# Substitutions in a minibinder against a Planctomycetota tetratricopeptide repeat protein

The target was a tetratricopeptide repeat protein from Planctomycetota.

Target sequence: MNHGTDARGIENNQKDRTRTNMTTRLEKLNQMLEREPQDAFLNFGVAMELVKAEDYAGAVARFDRLLSIDPDYTAGYHHKALAQLALDRIAEAQATLEAGVEAARRVDNAHALAEMSELLARVRATPR

Starting binder sequence: SVKLEYELENGIAFILNKETGELFAMARVDSNGKPEAAIWPGLSEETKEKVKKVVEKQLKKQMKEWKEKNQ

Predicted complex (target, then binder):
Amino acid sequence: MNHGTDARGIENNQKDRTRTNMTTRLEKLNQMLEREPQDAFLNFGVAMELVKAEDYAGAVARFDRLLSIDPDYTAGYHHKALAQLALDRIAEAQATLEAGVEAARRVDNAHALAEMSELLARVRATPR
Amino acid sequence: SVKLEYELENGIAFILNKETGELFAMARVDSNGKPEAAIWPGLSEETKEKVKKVVEKQLKKQMKEWKEKNQ
């Protein structure tokens, strides 16, 4: 049976104006982190929101926290390196990707290994 | 009778209280095909069960998409 759209958890539109606008997704994630500050997925979510906000330095710091919690979190290395590249921190991005390739090998994640190896090759070919 | 909605951003499904915007859960399937979810622990049992069902649906949808992409 296909997922019907619908009715579950989704309500009519009558009360949209009573919905508060006081919380952003980042604020909501930080509220959850207050209770579970070592949750890797929540820290990843915060870092990705900082990337979306183009706060690349803040994102890098949060990815560092994520990777201290779970050094095998391969998406953390990949997105940290992208944020470092956005900051023109080429040497740091190379080191991050080298660590990420090692992590992808440790957890046998062929997809992450291929993605980061391709990006690492491009970063190594970039003179600065 | 809590009403839920969800939003997708960067491959992450966020499950929210429709009326307050309060975050109840987030879920995704990662690049290795492994599901991840976080559910707010302070929910009433009724709300928790509603949220779990939405999370399960989102994870099943994302797993199907992951399998199609990685054939």
């Amino acid at each position: 049976m296909n997922h019907g759209t619908d009715a579950r958890g989704i309500e009519n539109n009558q009360k949209d104006r009573t919905r508060t606008n006081m919380t952003t997704r980042l604020e909501k994630l930080n509220q959850m982190l207050e209770r579970e500050p070592q949750d890797a997925f929540l820290n990843f979510g915060v870092a990705m929101e900082l990337v979306k906000a183009e706060d690349y330095a803040g994102a890098v710091a949060r990815f560092d926290r994520l990777l201290s919690i779970d050094p095998d979190y391969t998406a953390g290395y990949h997105h940290k390196a992208l944020a470092q590249l956005a900051l023109d921190r080429i040497a740091e991005a190379q080191a991050t990707l080298e660590a990420g390739v090692e992590a992808a090998r440790r957890v046998d994640n062929a997809h992450a290994l291929a993605e980061m190896s391709e990006l690492l090759a491009r970063v190594r070919a970039t003179p600065r | 009778s809590v009403k839920l909605e969800y939003e997708l951003e960067n491959g992450i499904a966020f499950i929210l209280n429709k009326e307050t915007g309060e975050l109840f859960a987030m879920a995704r399937v990662d690049s290795n095909g492994k599901p991840e979810a976080a559910i707010w622990p302070g929910l009433s049992e009724e709300t928790k069960e509603k949220v779990k069902k939405v999370v399960e649906k989102q994870l099943k949808k994302q797993m199907k998409e992951w399998k199609e992409k990685n054939q």

All structures and outcomes described here are computed predictions, and none was tested by experiment.

## The binder's strands

The first variant carried E36Q in strand 4, where the binder's glutamate lay against target F41 and Y73 and hydrogen-bonded to the tyrosine. Its affinity for the target was estimated to be lower than that of the starting design, which remained the running best. The glutamine kept these contacts, including the hydrogen bond, although the binder shifted on the target. The contacts did not explain the decline, but the lost negative charge may have mattered.

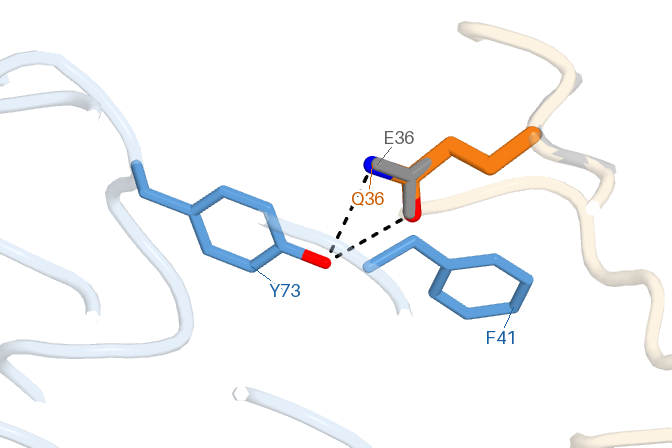
Binder substitution E36Q, with the old side chain in gray, the new one in orange, and target F41 and Y73 in blue. These views use one predicted model apiece and draw its polar contacts as dashes; the text goes by what most predictions agree on, which may be fewer bonds.

F14L replaced a phenylalanine in strand 2 that rested on target R25 and L29. In terms of predicted binding, it made the binder far inferior to the running best. The variant could not be placed reliably on the target, so its contacts were unknown. Leucine is hydrophobic but lacks a broad, flat ring, which may have been needed to cover the target's arginine and leucine together.

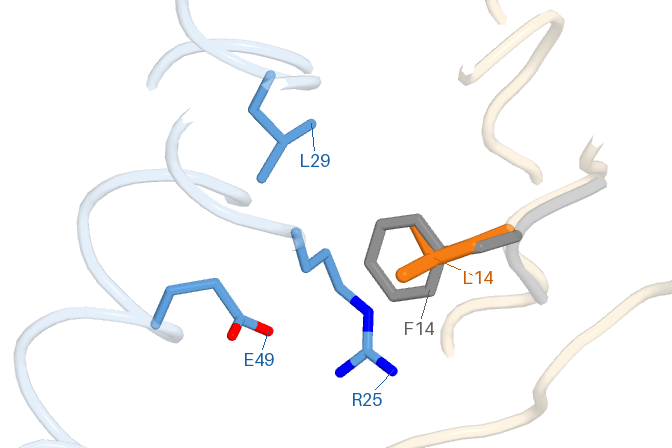
F14L laid onto the earlier design's pose, with target R25, L29 and E49.

Also in strand 2, binder I12 touched target F41 and F44. The substitution modeled here was I12V, and it appeared to impair binding severely. No dependable bound arrangement emerged. Valine is only one carbon smaller than isoleucine, which suggested that the fit against these aromatic rings depended on the full reach of the side chain.

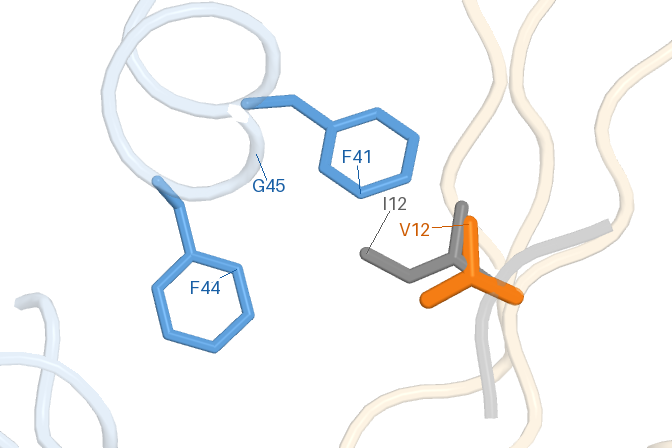
I12V superimposed on the earlier design's pose, with target F41, F44 and G45.

L4Q altered a leucine in strand 1 that only grazed target I10. When the variant was set against the running best, its computed binding was about the same, and it was not carried forward. The glutamine made no steady target contact, the binder shifted, and binder E9 lost its salt bridge to target K52. Position 4 probably contributed little, and that particular salt bridge seemed dispensable in the shifted arrangement.

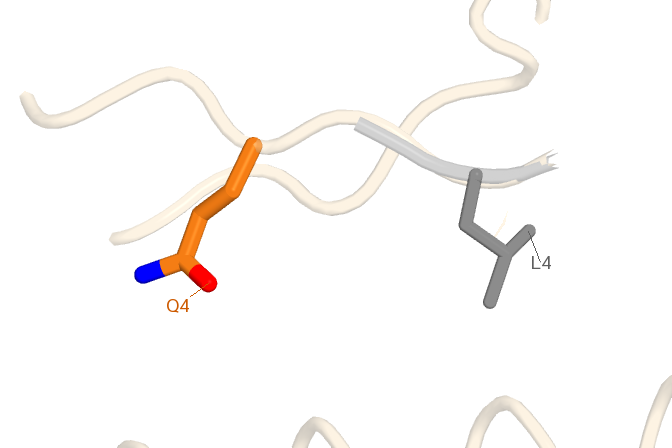
L4Q with the old binder laid onto the new pose and no target residue close enough to be drawn.

## The loops and strand 3

K18H changed a binder loop lysine that lay against target E11. The variant's affinity was estimated to be close to that of the running best, which was left unchanged. The binder's placement moved, and the histidine found no lasting partner on the target. Although lysine and glutamate carry opposite charges, their contact had apparently added little.

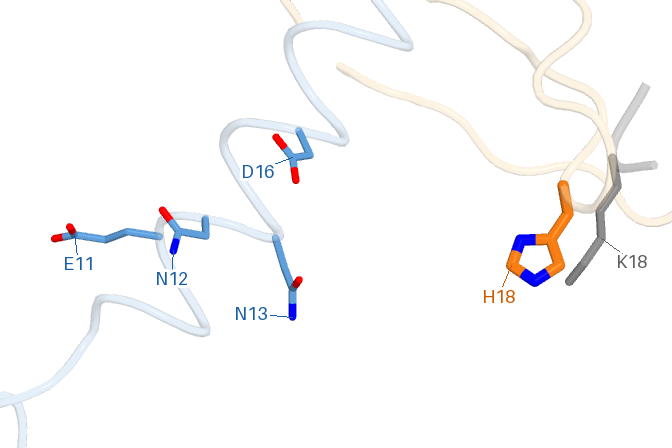
K18H with target E11, N12, N13 and D16.

L23I exchanged a binder loop leucine, nestled against target K28, L29 and M32, for its isomer. For binding the target, this was predicted to make the design much inferior to the running best. The resulting complex was too uncertain for contacts to be assigned. Because isoleucine has the same size but branches nearer the backbone, side-chain shape probably mattered here.

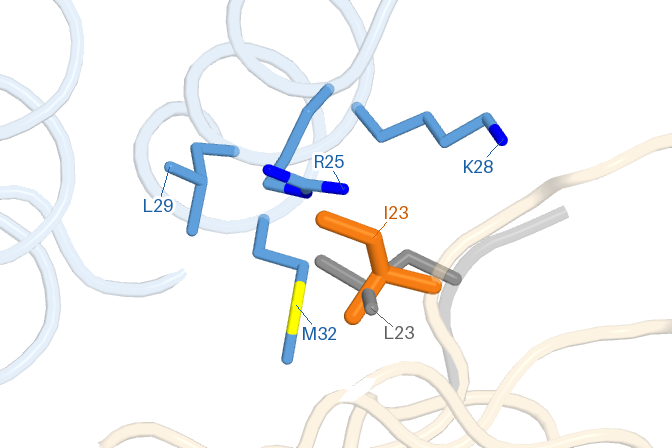
L23I laid onto the earlier design's pose, with target R25, K28, L29 and M32.

The next substitution modeled was N10Q, at a binder loop asparagine in contact with target M48. It appeared to impair binding, and no reliable placement was obtained. Glutamine keeps the amide but holds it one carbon farther out, which may have suited either the methionine contact or the loop's conformation less well.

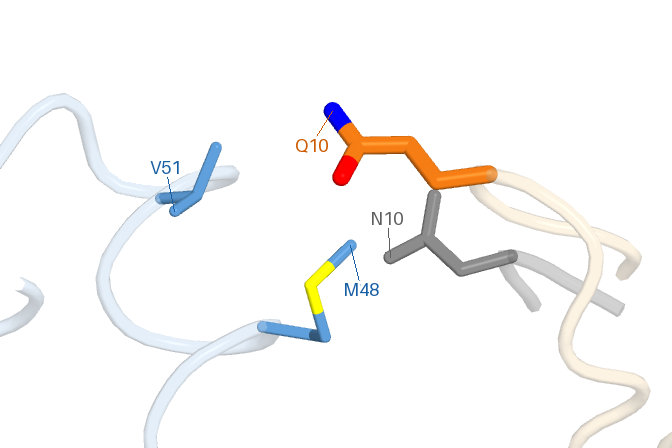
N10Q with target M48 and V51.

R28K replaced an arginine in strand 3 that lay across target F41 and F44 and hydrogen-bonded to target Y73. Set against the running best, the variant was found to be far inferior in predicted binding. Its position on the target could not be established. Lysine preserves the positive charge, so the important feature was probably arginine's flat guanidinium group, which can rest on aromatic rings while donating hydrogen bonds.

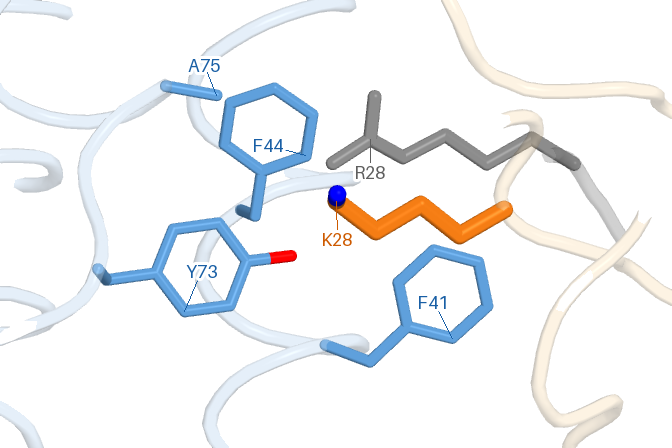
R28K with target F41, F44, Y73 and A75.

L23M returned to the binder leucine that touched target K28, L29 and M32. This variant's affinity was estimated to be far lower than that of the running best, still the starting design. Again there was no trustworthy bound structure. With neither flexible methionine nor isoleucine able to stand in, the site seemed to require leucine's shape as well as its hydrophobicity.

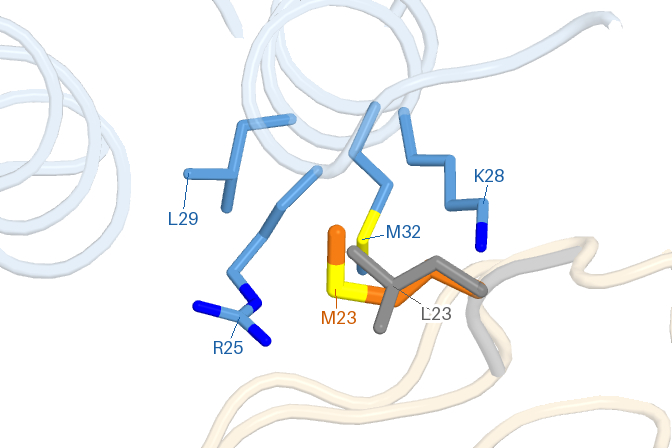
L23M superimposed on the earlier design's pose, with target R25, K28, L29 and M32.

M26I changed a methionine in strand 3 that sat on target L29, F41 and L42. In terms of predicted binding, it made the binder superior to the running best, and the variant took over that role. The isoleucine touched the same target residues, so new partners did not account for the gain. Its branched, less flexible side chain favors a strand conformation and may have presented a better-organized surface to this hydrophobic patch.

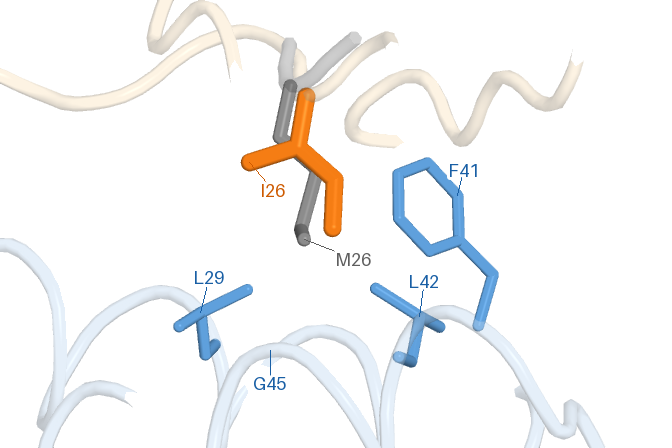
M26I with target L29, F41, L42 and G45.

## The surface around target Y73 and N109

E36Q was then modeled on the M26I background, where the binder's glutamate still touched target F41 and Y73 and hydrogen-bonded to the latter. It again appeared to impair binding and was not retained. The glutamine preserved the hydrogen bond and the F41 contact but no longer packed against Y73. A decline on both backgrounds suggested that a neutral amide could not fully replace the carboxylate.

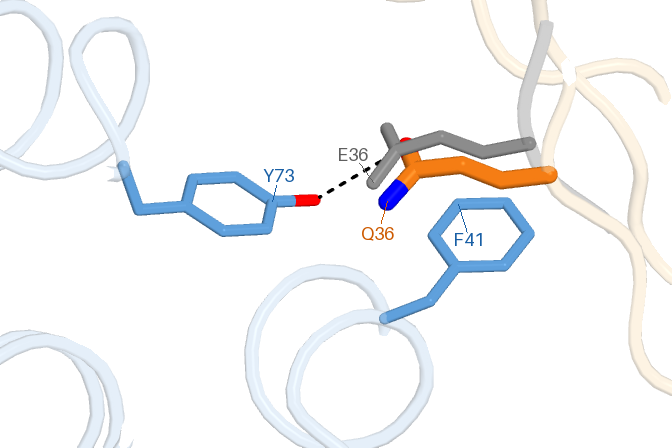
E36Q with target F41 and Y73.

N32G removed the side chain of a binder loop asparagine that leaned on target N109. Compared with the running best, the variant showed superior computed binding, and M26I/N32G became the new running best. The glycine only brushed target N109 and H111, and binder N70 lost its contact with H111. The contacts therefore offered no explanation, although glycine's backbone freedom may have relieved strain in the loop.

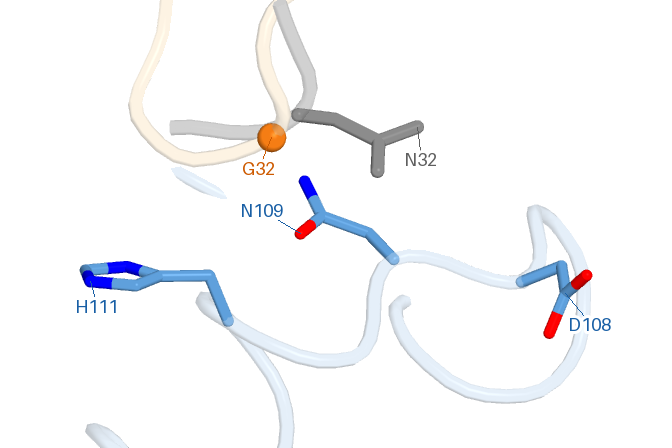
N32G with target D108, N109 and H111.

E36D shortened the binder glutamate that contacted target F41 and Y73 and hydrogen-bonded to the tyrosine. The variant's affinity was estimated to be much lower than that of the running best. The aspartate still touched F41 but lost both the packing and the hydrogen bond with Y73. Negative charge alone was apparently insufficient without the length to reach the tyrosine.

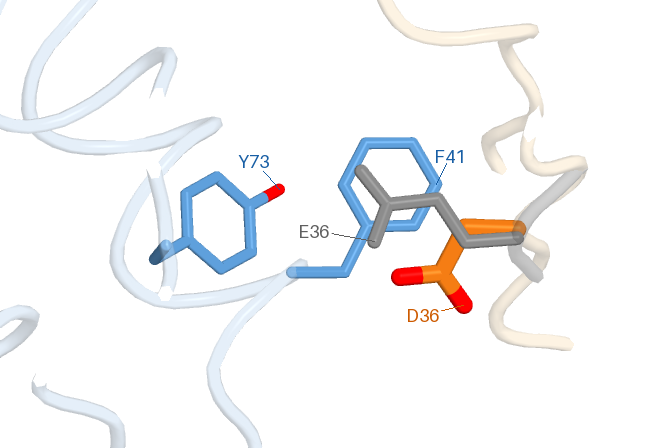
E36D with target F41 and Y73.

## The loop facing target M32, R35 and E36

P41Y replaced a binder loop proline that made only glancing contact with the target's own E36. For target binding, it was predicted to leave the design far inferior to the running best. No well-defined complex was obtained. The bulky ring may have crowded the target, or the loop may have depended on proline's rigidity.

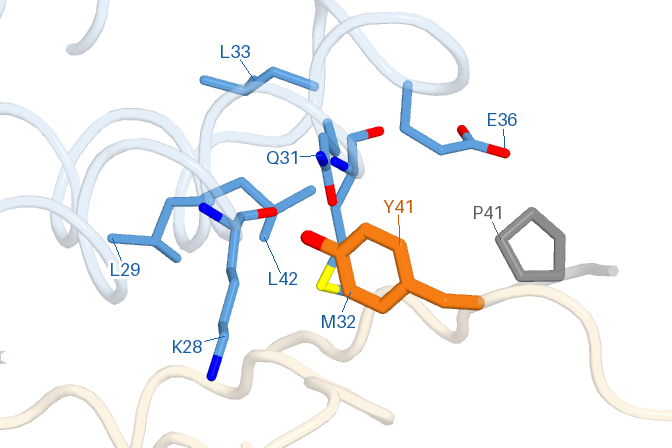
P41Y laid onto the earlier design's pose, with target K28, L29, Q31, M32, L33, E36 and L42.

The neighboring binder residue, W40, rested on target Q31, M32 and R35 in the running best. W40D was modeled in this case and appeared to enhance binding, making M26I/N32G/W40D the running best. The aspartate gave up Q31, kept the M32 contact and formed a salt bridge with R35, while binder N70 regained its contact with target H111. Pairing the target's arginine with an opposite charge probably served better than covering it with a large aromatic group.

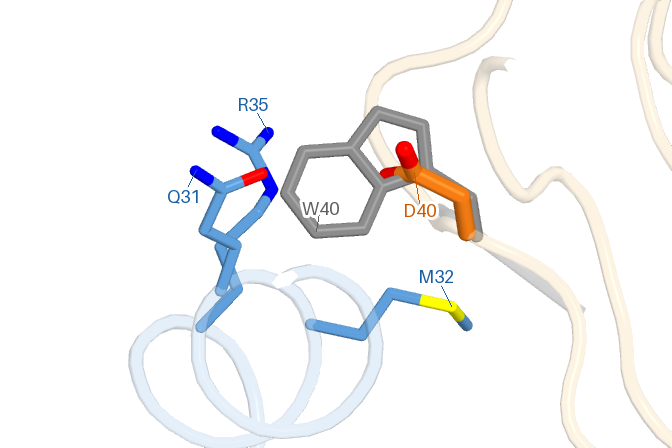
W40D with target Q31, M32 and R35.

## Charged positions on the strands

R28I put a branched hydrophobic residue in place of the binder arginine that spanned target F41 and F44 and hydrogen-bonded to target Y73. When the variant was set against the running best, its predicted binding was far inferior. The isoleucine retained only the F41 contact. Together with R28K, this suggested that the position needed arginine's combination of reach, flat surface and hydrogen bonding.

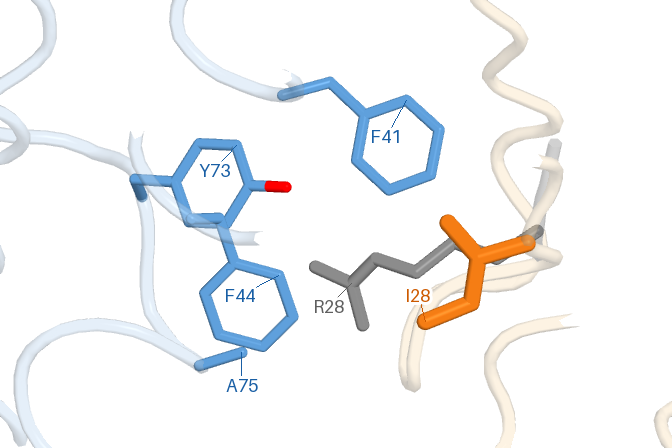
R28I with target F41, F44, Y73 and A75.

E36F introduced an aromatic ring where the binder's glutamate touched target F41 and Y73 and hydrogen-bonded to Y73. The variant's affinity was estimated to be far below that of the running best. The phenylalanine lay against both target rings but could not form the hydrogen bond, and binder R28 lost its own bond to Y73 as well. Across the replacements at position 36, those that gave up this hydrogen bond fared worst, implying that packing could not compensate for it.

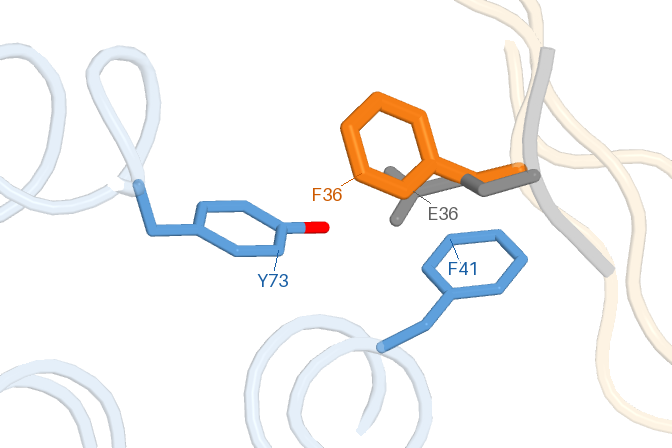
E36F with target F41 and Y73.

E9W replaced a glutamate in strand 1 that lay against target R25 and K52 and formed salt bridges with both. In terms of predicted binding, it made the binder inferior to the running best and was not kept. The tryptophan touched target M48, E49 and K52, but the salt bridges and the R25 contact were gone. The new packing probably did not repay the loss of charge pairing at this basic site.

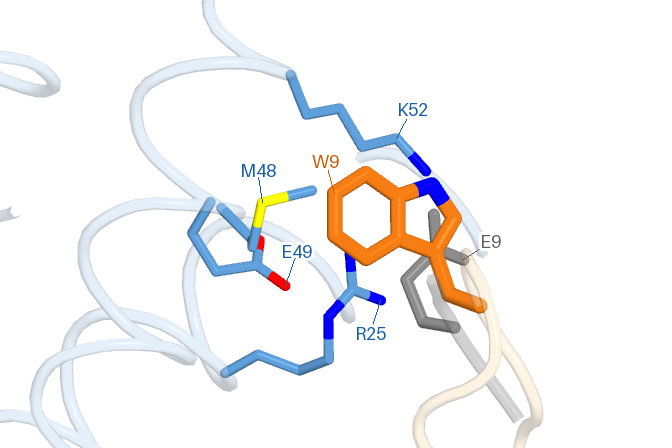
E9W with target R25, M48, E49 and K52.

## The complete interface

The best design overall was M26I/N32G/W40D. It was predicted to bind far better than the starting design, and its interface was modeled with confidence.

Final binder sequence: SVKLEYELENGIAFILNKETGELFAIARVDSGGKPEAAIDPGLSEETKEKVKKVVEKQLKKQMKEWKEKNQ

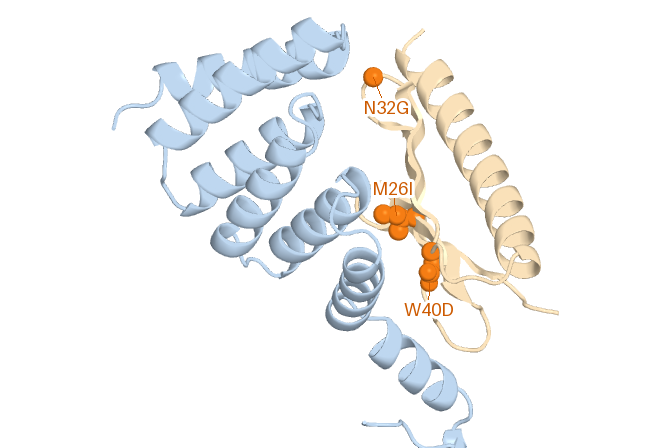
The whole final complex, with the target in pale blue, the binder in pale orange, and the side chains changed by M26I/N32G/W40D as orange spheres.

The predictions favored a binder that closely fitted the target's hydrophobic surface at L29, M32, F41, L42 and F44. This meant a full-length isoleucine at binder position 12, an aromatic ring at 14, leucine at 23, and isoleucine in preference to methionine at 26. Beside this patch, they favored arginine at 28 and glutamate at 36, each resting on target F41 and hydrogen-bonding to target Y73. Binder A38 against target L42, the backbone hydrogen bond from binder G21 to target K28, and the hydrogen bond from binder N70 to target H111 were also present, although these positions were never varied.

Around that core, the predictions favored acidic side chains facing the target's basic ones, with binder E9 paired to R25 and K52 and binder D40 paired to R35. In the binder's loops they preferred asparagine at 10, glycine at 32 and proline at 41, whereas positions 4 and 18 tolerated the one substitution tried at each. They argued against trimming or reshaping the side chains at 12, 14 and 23, giving up the hydrogen bonds to target Y73, and placing bulky aromatic residues at binder positions 9, 36 and 41.